# Reshaping an antibody Fv against a bacterial transcriptional regulator

Target, a bacterial transcriptional regulator: MDTSPSPLPPRGTPRFGAECPSRPILDQIADKWSMMVMAVLEQPTRFNEIKRQLEGVTQRVLTQTLRRLERNGMIRRRVLETSPLGVEYSLTPLGESFRGPFTRLHEWTIEHSDEVLSAQHEYDARSPAQ

Starting Fv: VH: QVKLVESGGGVVQPGRSLRLSCEASGFYVFLYSMHWVRQAPGKGLEWVAVIRELTNNKYYADSVKGRFTISRDNSKNTVFMQMDSLRAEDTAVYYCHRRFDGGEGSIDYWGQGTLVTVSS VL: DIQMTQSPSTLSASVGDRVTITCRASQFISNYLAWYQQKPGKAPKLLIYKASNLFSGVPSRFSGSGSETHFTLTISSLQPDDVATYYCQELYSHPGTFGQGTKVEIK

Predicted structure:
């Protein structure tokens, strides 16, 4: 946090301003379980309750998803003073801001589902394998 | 344009049932947590129930657990509340509420309410 | 359920006065608190979310503060249009409990 990258750049100084960072970020947060976790976390929620709300998620997958979301600044965790210790998760302001774009993608899929399904059927008809 | 229209209120005797409807337009109810909030005449607001976005997870106030059931029909874009074993203290205006969730462009929207009167 | 206690129950003030309403939670709710305004015969309107954030379109004379269990709604200069009942709501748990309300009057 106190490290300045400013001084120096070597050969043909790498230009980070020209790179689009959005693709690596999408890879980290735009998967099924990440989106579903962020939906559950509309309100602060403990680990076991998140798992209960997300049918089909394994504990391993949920743990990995939560760590990834935390690393990307989308959620925060709070250790509860219980016996045994519990953990509660919540959205950060950054995580909350992602709900809008995610919802808009879902709206698109609802609105265009017939067109997409027609395209699937047309493709399958060109290569029927019975 | 977002709109929520509640219906199904009326006058009923204690022990009877009513079903409330909240028809939404301008958004898909499946994509948002949808709430029922009630207000007895001359009294404050009381949260009643929620059906969570993207799932069928449901939560109820203790005062209505076991008697009220929230549900959703996505093909009609409508949220329902089945109210069984009604009591006089259930008399209230019932609001359907899409609560602000913090997302960019999110809104906070209340229907006009539907009156339920439970009296002998 | 989390209990939300508002005070005062009724408040009478003059136009231009600074008005303060408090809301106390029976347990920790972080900053998960909203304030609503309701006029007679109308549905509530959101004023403040996450304890201190002004909702879009709400006049800047409204502000919110506090965290954990103790919260305040302030109207810096009361206007006639602010005559209403005000409610806090915790957004931390799934009952989402409201306070009992504070009626604000001009006199």
């Amino acid at each position: 946090m106190d490290t300045s990258p400013s001084p120096l750049p070597p050969r043909g100084t790498p230009r980070f301003g020209a790179e689009c960072p959005s693709r690596p970020i999408l890879d980290q947060i735009a998967d099924k379980w990440s989106m579903m976790v962020m939906a559950v976390l509309e309100q602060p929620t403990r680990f076991n309750e998140i798992k209960r709300q997300l049918e089909g998620v394994t504990q391993r997958v949920l743990t990995q998803t939560l760590r990834r979301l935390e690393r990307n600044g989308m959620i925060r965790r709070r250790v509860l003073e219980t016996s045994p210790l519990g953990v509660e998760y919540s959205l950060t302001p950054l995580g909350e801001s992602f709900r809008g774009p995610f919802t808009r993608l879902h709206e698109w899929t609802i609105e265009h589902s017939d067109e997409v399904l027609s395209a699937q059927h047309e493709y399958d008809a060109r290569s029927p394998a019975q | 344009q977002v709109k929520l229209v509640e219906s199904g209120g009326g006058v009923v005797q204690p022990g009877r049932s009513l079903r409330l409807s909240c028809e939404a337009s301008g958004f898909y109810v499946f994509l948002y947590s949808m709430h029922w909030v009630r207000q007895a005449p001359g009294k404050g607001l009381e949260w009643v129930a929620v059906i969570r976005e993207l799932t069928n997870n449901k939560y109820y106030a203790d005062s209505v657990k076991g008697r009220f059931t929230i549900s959703r029909d996505n093909s009609k874009n409508t949220v329902f509340m089945q109210m069984d074993s009604l009591r006089a203290e259930d008399t209230a205006v019932y609001y359907c509420h899409r609560r602000f969730d913090g997302g960019e462009g999110s809104i906070d929207y209340w229907g006009q309410g539907t009156l339920v009167t439970v009296s002998s | 359920d989390i209990q939300m206690t508002q005070s005062p129950s009724t408040l009478s003030a003059s136009v231009g006065d600074r008005v303060t309403i408090t809301c106390r939670a029976s347990q920790f709710i972080s900053n998960y608190l909203a304030w609503y305004q309701q006029k007679p015969g109308k549905a509530p309107k959101l004023l403040i979310y996450k304890a201190s954030n002004l909702f879009s379109g709400v006049p800047s004379r409204f502000s919110g503060s506090g965290s954990e269990t103790h919260f305040t709604l302030t109207i810096s200069s009361l206007q006639p249009d602010d005559v209403a009942t005000y409610y806090c709501q915790e957004l931390y748990s799934h009952p989402g409990t409201f306070g009992q309300g504070t009626k604000v009057e001009i006199k």

The site combined a helical face running from E96 to E111, the stretch from M36 to P44 with its E42–Q43 loop, a helix bearing E49, R52 and Q53, and strand residues including R78 and E88. VH covered the helices, VL reached the strands, and both met at the loop.

Binder residues are marked VH or VL and numbered sequentially along each chain; unmarked residues belong to the target. Every structure and effect on binding described here came from computation, not experiment. Each mutant was built on, and compared with, the best design up to that point, called the reference.

## 1. VL K50H + VL S93I

In silico, this mutant's affinity was on par with the starting design, which remained the reference. In CDR-L2, histidine gave up the salt bridge from VL K50 to E96, suggesting that it was dispensable. In CDR-L3, VL I93 kept the hydrogen bond to Q43, which used the binder's backbone and so did not require serine.

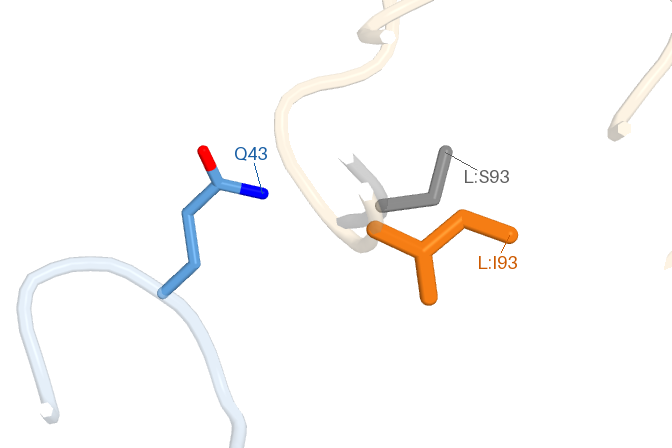
VL S93I beside Q43, with the old side chain gray, the new one orange and target residues blue. Only one of the repeated predictions is pictured each time, with dashes for its possible hydrogen bonds; the text goes by what most predictions agree on, which may be fewer bonds.

## 2. VH L31Y + VH E104Y

The model said this pair weakened the interface. VH Y31, in CDR-H1, kept the leucine's packing against T103, H106, E107 and I110 and added M35. In CDR-H3, where the glutamate had only grazed G100, VH Y104 lay against P101 and made a backbone hydrogen bond with S97. However, VH L54 shifted from F102 and H106 to M35, so the added bulk may have disturbed a neighbor's fit.

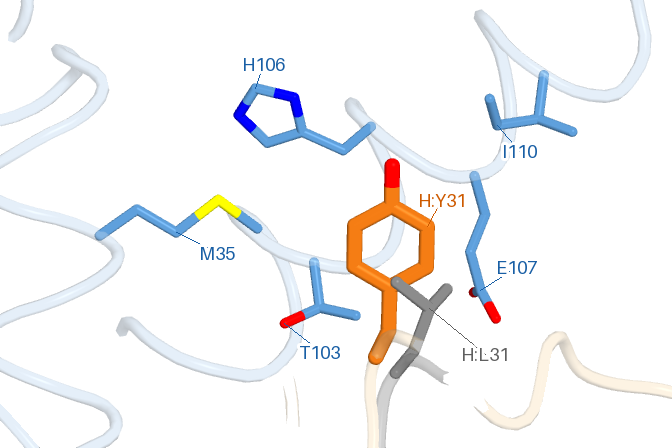
VH L31Y with M35, T103, H106, E107 and I110.

## 3. VH G103V + VL Y92F

These replacements were predicted to hurt binding. The valine added CDR-H3 packing against R99 and G100. The phenylalanine stayed on P44 but, lacking a hydroxyl, lost the tyrosine's hydrogen bonds to R78 and E88. The bond between VH S33 and E42 also disappeared, and the cost could not be assigned to either replacement alone.

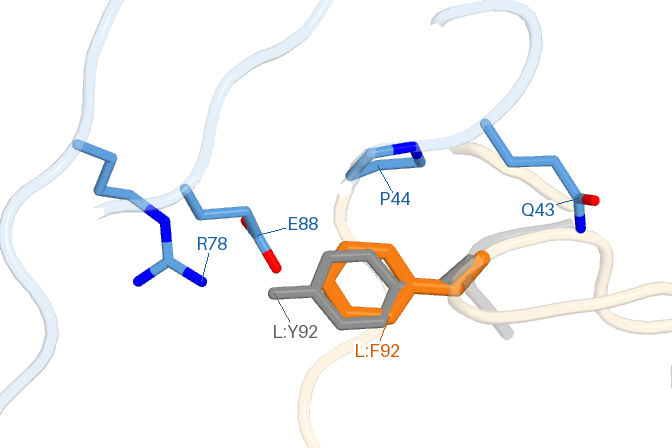
VL Y92F with Q43, P44, R78 and E88.

## 4. VH D101S

Computed affinity improved with VH D101S, and this mutant became the reference. The CDR-H3 aspartate had formed a salt bridge with R99 while also lying against the acidic E42. Serine still touched E42 and hydrogen-bonded to R99. A small, neutral side chain probably relieved repulsion while keeping a polar link to the arginine.

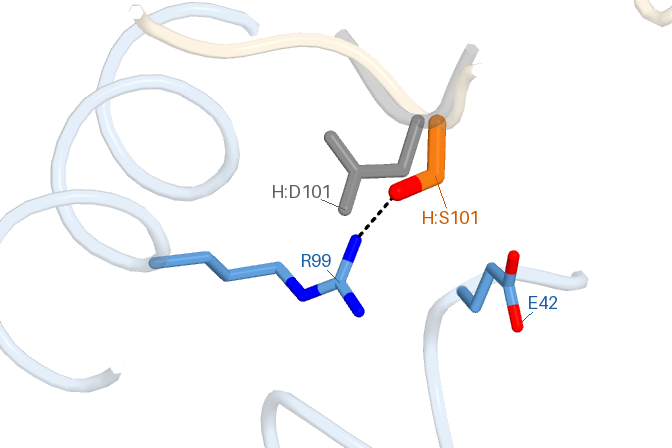
VH D101S with E42 and R99.

## 5. VH R52K + VH E53R

The model said this CDR-H2 pair strengthened the interface, and it joined VH D101S in the reference. Lysine kept the salt bridge to E42 and traded the arginine's bonds to the A39 and V40 backbone for one to Q43. VH E53 had paired with R99 but sat close to E42; VH R53 instead packed against E42 and hydrogen-bonded to T103, despite the nearby positive charge of R99.

CDR-H3 also rearranged: VH S101 lost its hydrogen bond but packed against R99, while the backbones of VH G102 and VH G103 bonded to R99 and G100, respectively. Removing a second acid near E42 plausibly helped, though neither replacement was tested alone.

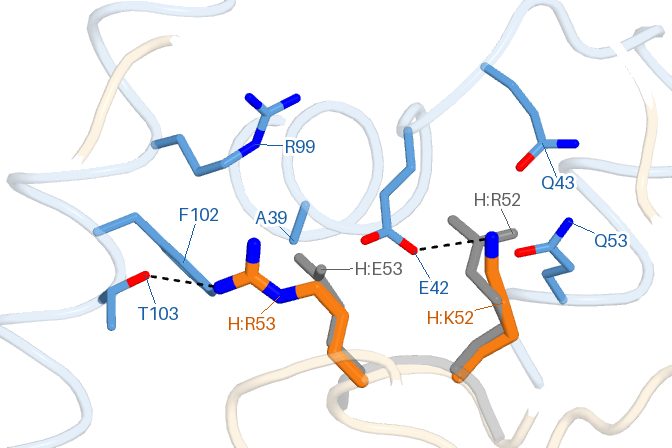
VH R52K + VH E53R with A39, E42, Q43, R99 and T103.

## 6. VH S33L + VH T55N

This combination was predicted to hurt binding severely. In CDR-H1, leucine replaced the serine's hydrogen bond to E42 with nonpolar contact, a poor match for a carboxylate. VH R53 gained a salt bridge to E42 but let go of T103. VH position 55 only brushed V40 and Q53 before and after, making the leucine the likelier cause.

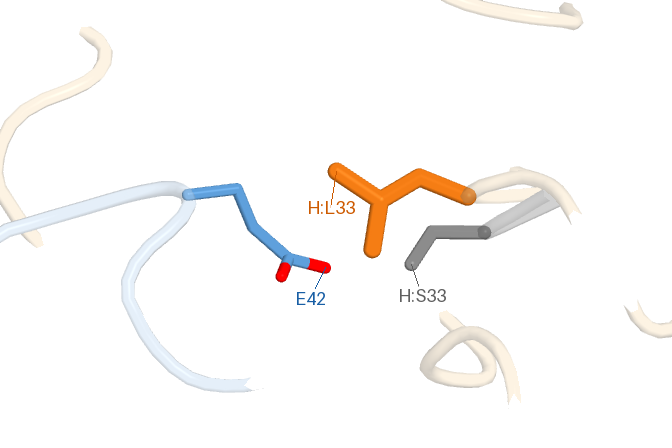
VH S33L beside E42.

## 7. VL Y92H

In silico, VL Y92H matched the reference and was not kept. Histidine preserved the packing on P44 but lost the hydrogen bonds to R78 and E88. Those bonds therefore seemed optional, and their loss alone was unlikely to explain mutant 3.

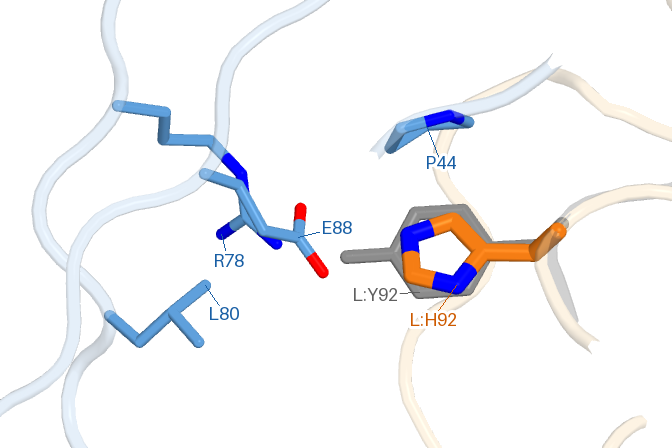
VL Y92H with P44, R78, L80 and E88.

## 8. VH R53W

The model said VH R53W weakened the interface. Tryptophan packed against A39, R99 and F102 and bonded to the A39 backbone, but abandoned the arginine's contacts with E42 and T103. The backbone bonds from VH G102 and VH G103 also went. New hydrogen bonds elsewhere apparently did not compensate.

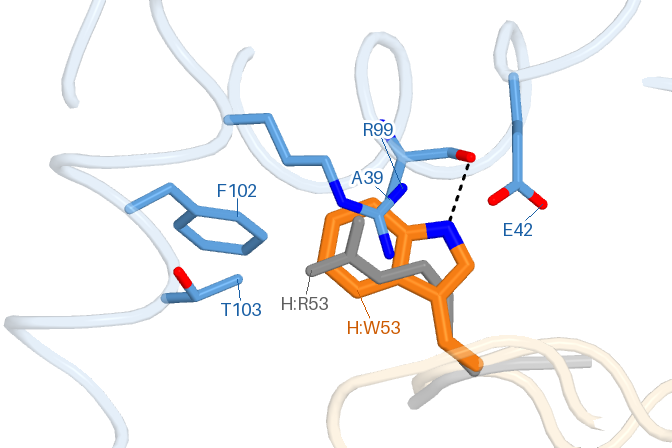
VH R53W with A39, E42, R99, F102 and T103.

## 9. VH Y59D

VH Y59D was neutral for predicted binding, so the tyrosine stayed. That CDR-H2 residue had hydrogen-bonded to E49, R52 and Q53, whereas the shorter aspartate made no lasting contact. The contacts did not explain why this cost so little.

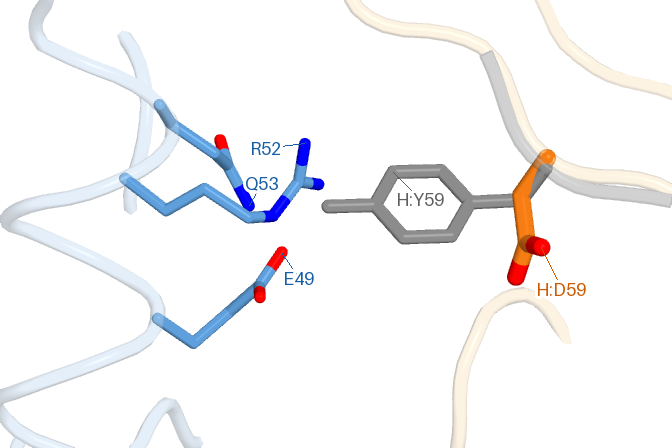
VH Y59D with E49, R52 and Q53.

## 10. VH L54F

Computed affinity was about the same with VH L54F, and the reference stood. Phenylalanine retained the leucine's packing against F102 and H106 and also reached A39. This largely hydrophobic patch seemed to accept a single ring without rewarding it.

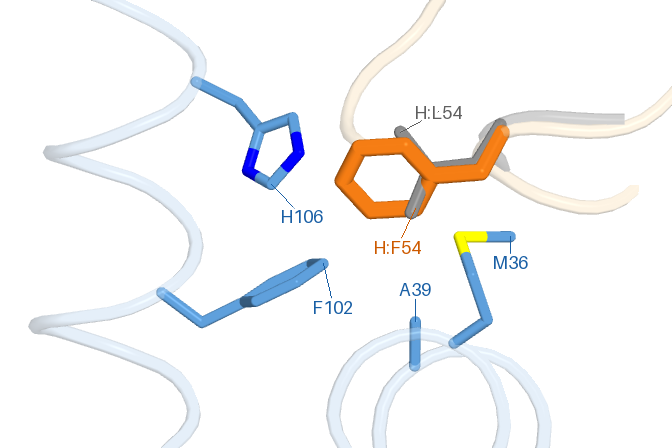
VH L54F with M36, A39, F102 and H106.

## 11. VH S33Y

The model said VH S33Y loosened the interface. Tyrosine bonded to the backbone of A39 and V40, but only packed against E42, the serine's hydrogen-bond partner. VH K52 lost its salt bridge to E42 and turned to Q53, and VH R53 left E42 too. The ring seemed to crowd out the polar network around this glutamate.

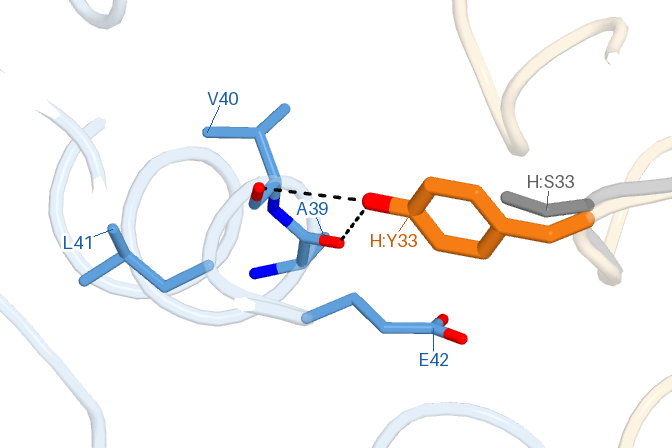
VH S33Y with A39, V40, L41 and E42.

## 12. VH L54W

This replacement was predicted to hurt binding. Tryptophan touched M35, M36, A39 and H106 but lost F102, which both leucine and phenylalanine had reached. The indole was probably too large to sit the same way.

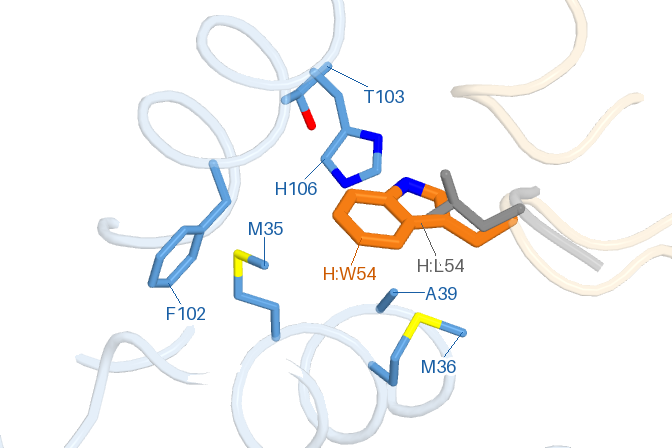
VH L54W with M35, M36, A39, F102 and H106.

## 13. VH L31Y + VH S101Y

In silico, this mutant's affinity fell below the reference. VH Y31 kept the leucine's helical contacts and added a bond to the H106 backbone. VH Y101 packed against E42 instead of R99, holding the latter through its own backbone, while VL H94 lost its packing on Q43. Both mutants containing VH L31Y had thus declined, but each carried a second tyrosine that could have been responsible.

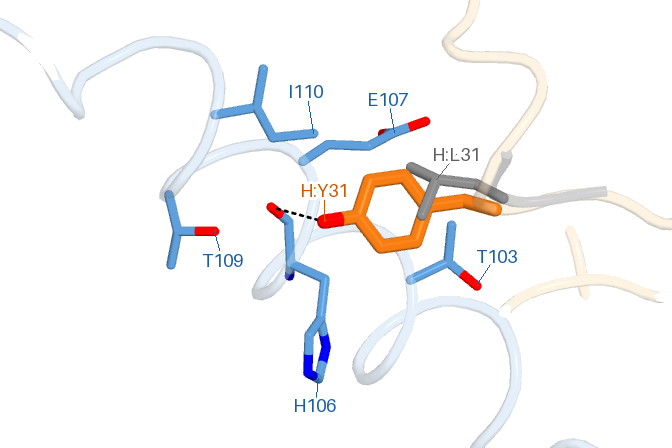
VH L31Y with T103, H106, E107 and I110.

## 14. VH Y32N + VH E104V

The model said these replacements weakened the interface. VH Y32 had packed against T103; VH E104, in this reference, lay along R99 and hydrogen-bonded to T103. Neither shorter side chain held on to the target. VH L31 and VH R53 also lost T103, suggesting a wider loosening around that threonine.

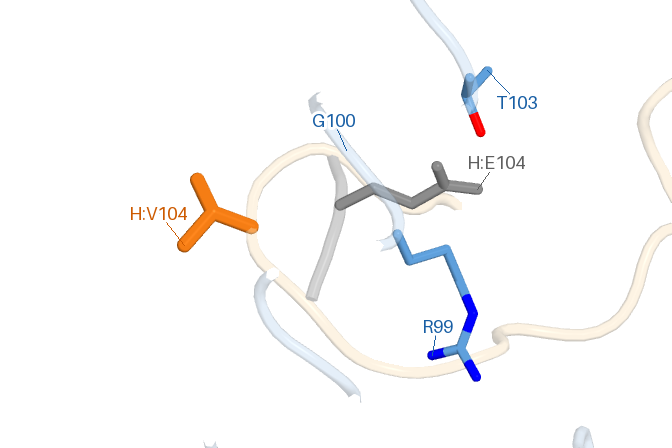
VH E104V with R99, G100 and T103.

## 15. VH S33R

VH S33R was predicted to hurt binding. Arginine exchanged the serine's hydrogen bond for a salt bridge to E42 and a bond to Q43, which looked attractive chemically. Yet leucine, tyrosine and arginine had all appeared in weaker mutants, suggesting that limited room mattered more here than complementary charge.

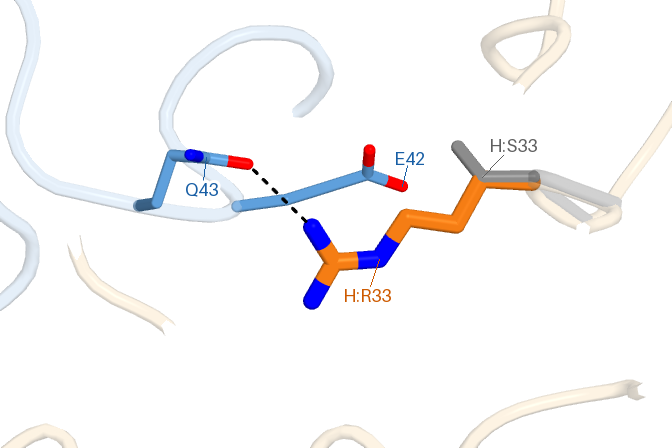
VH S33R with E42 and Q43.

## 16. VH E104Q

Computed affinity was level with the reference, and VH E104Q was not adopted. Glutamine reproduced both the packing along R99 and the hydrogen bond to T103. Reach and polarity appeared to matter more than the negative charge.

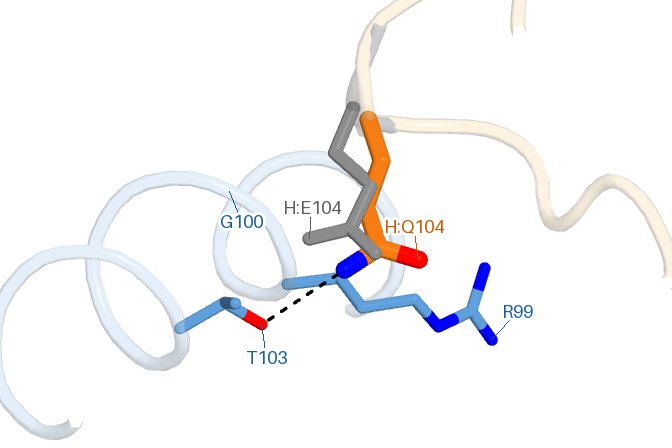
VH E104Q with R99, G100 and T103.

## The final design

The best design overall was mutant 5, carrying VH R52K + VH E53R + VH D101S. Its predicted binding was far better than at the start, and its interface was modelled with confidence.

Final Fv: VH: QVKLVESGGGVVQPGRSLRLSCEASGFYVFLYSMHWVRQAPGKGLEWVAVIKRLTNNKYYADSVKGRFTISRDNSKNTVFMQMDSLRAEDTAVYYCHRRFSGGEGSIDYWGQGTLVTVSS VL: DIQMTQSPSTLSASVGDRVTITCRASQFISNYLAWYQQKPGKAPKLLIYKASNLFSGVPSRFSGSGSETHFTLTISSLQPDDVATYYCQELYSHPGTFGQGTKVEIK

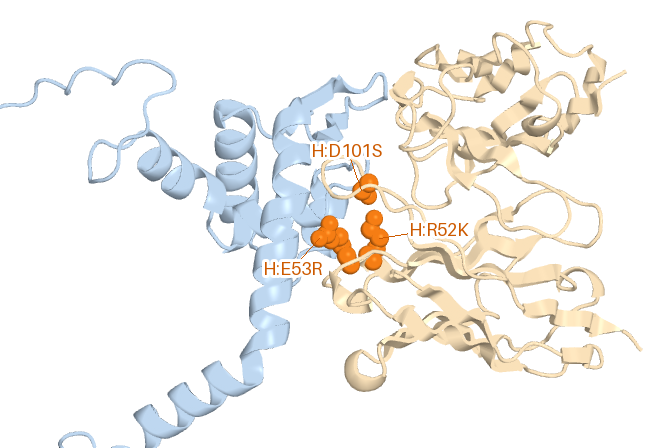
The final complex, with the target pale blue, the binder pale orange and the side chains that differ from the start as orange spheres.

## What this target wanted

The predictions favored a polar, uncrowded setting for E42, without acids beside it: a small serine at VH 33, a neutral serine at VH 101, and lysine and arginine, tested as a pair, at VH 52 and 53.

Along the helical face, they favored leucine or phenylalanine at VH 54 against F102 and H106, and glutamate or glutamine at VH 104 reaching T103. VH Y28, VH L31 and VH Y32 supplied packing, and VH G102 and VH G103 backbone bonds, though none was tested alone. The hydrogen bonds of VH Y59 and VL Y92 and the salt bridge of VL K50 appeared less important.

The replacements to avoid were larger side chains at VH 33 and tryptophan at VH 53 or 54, where new contacts came with weaker predicted binding.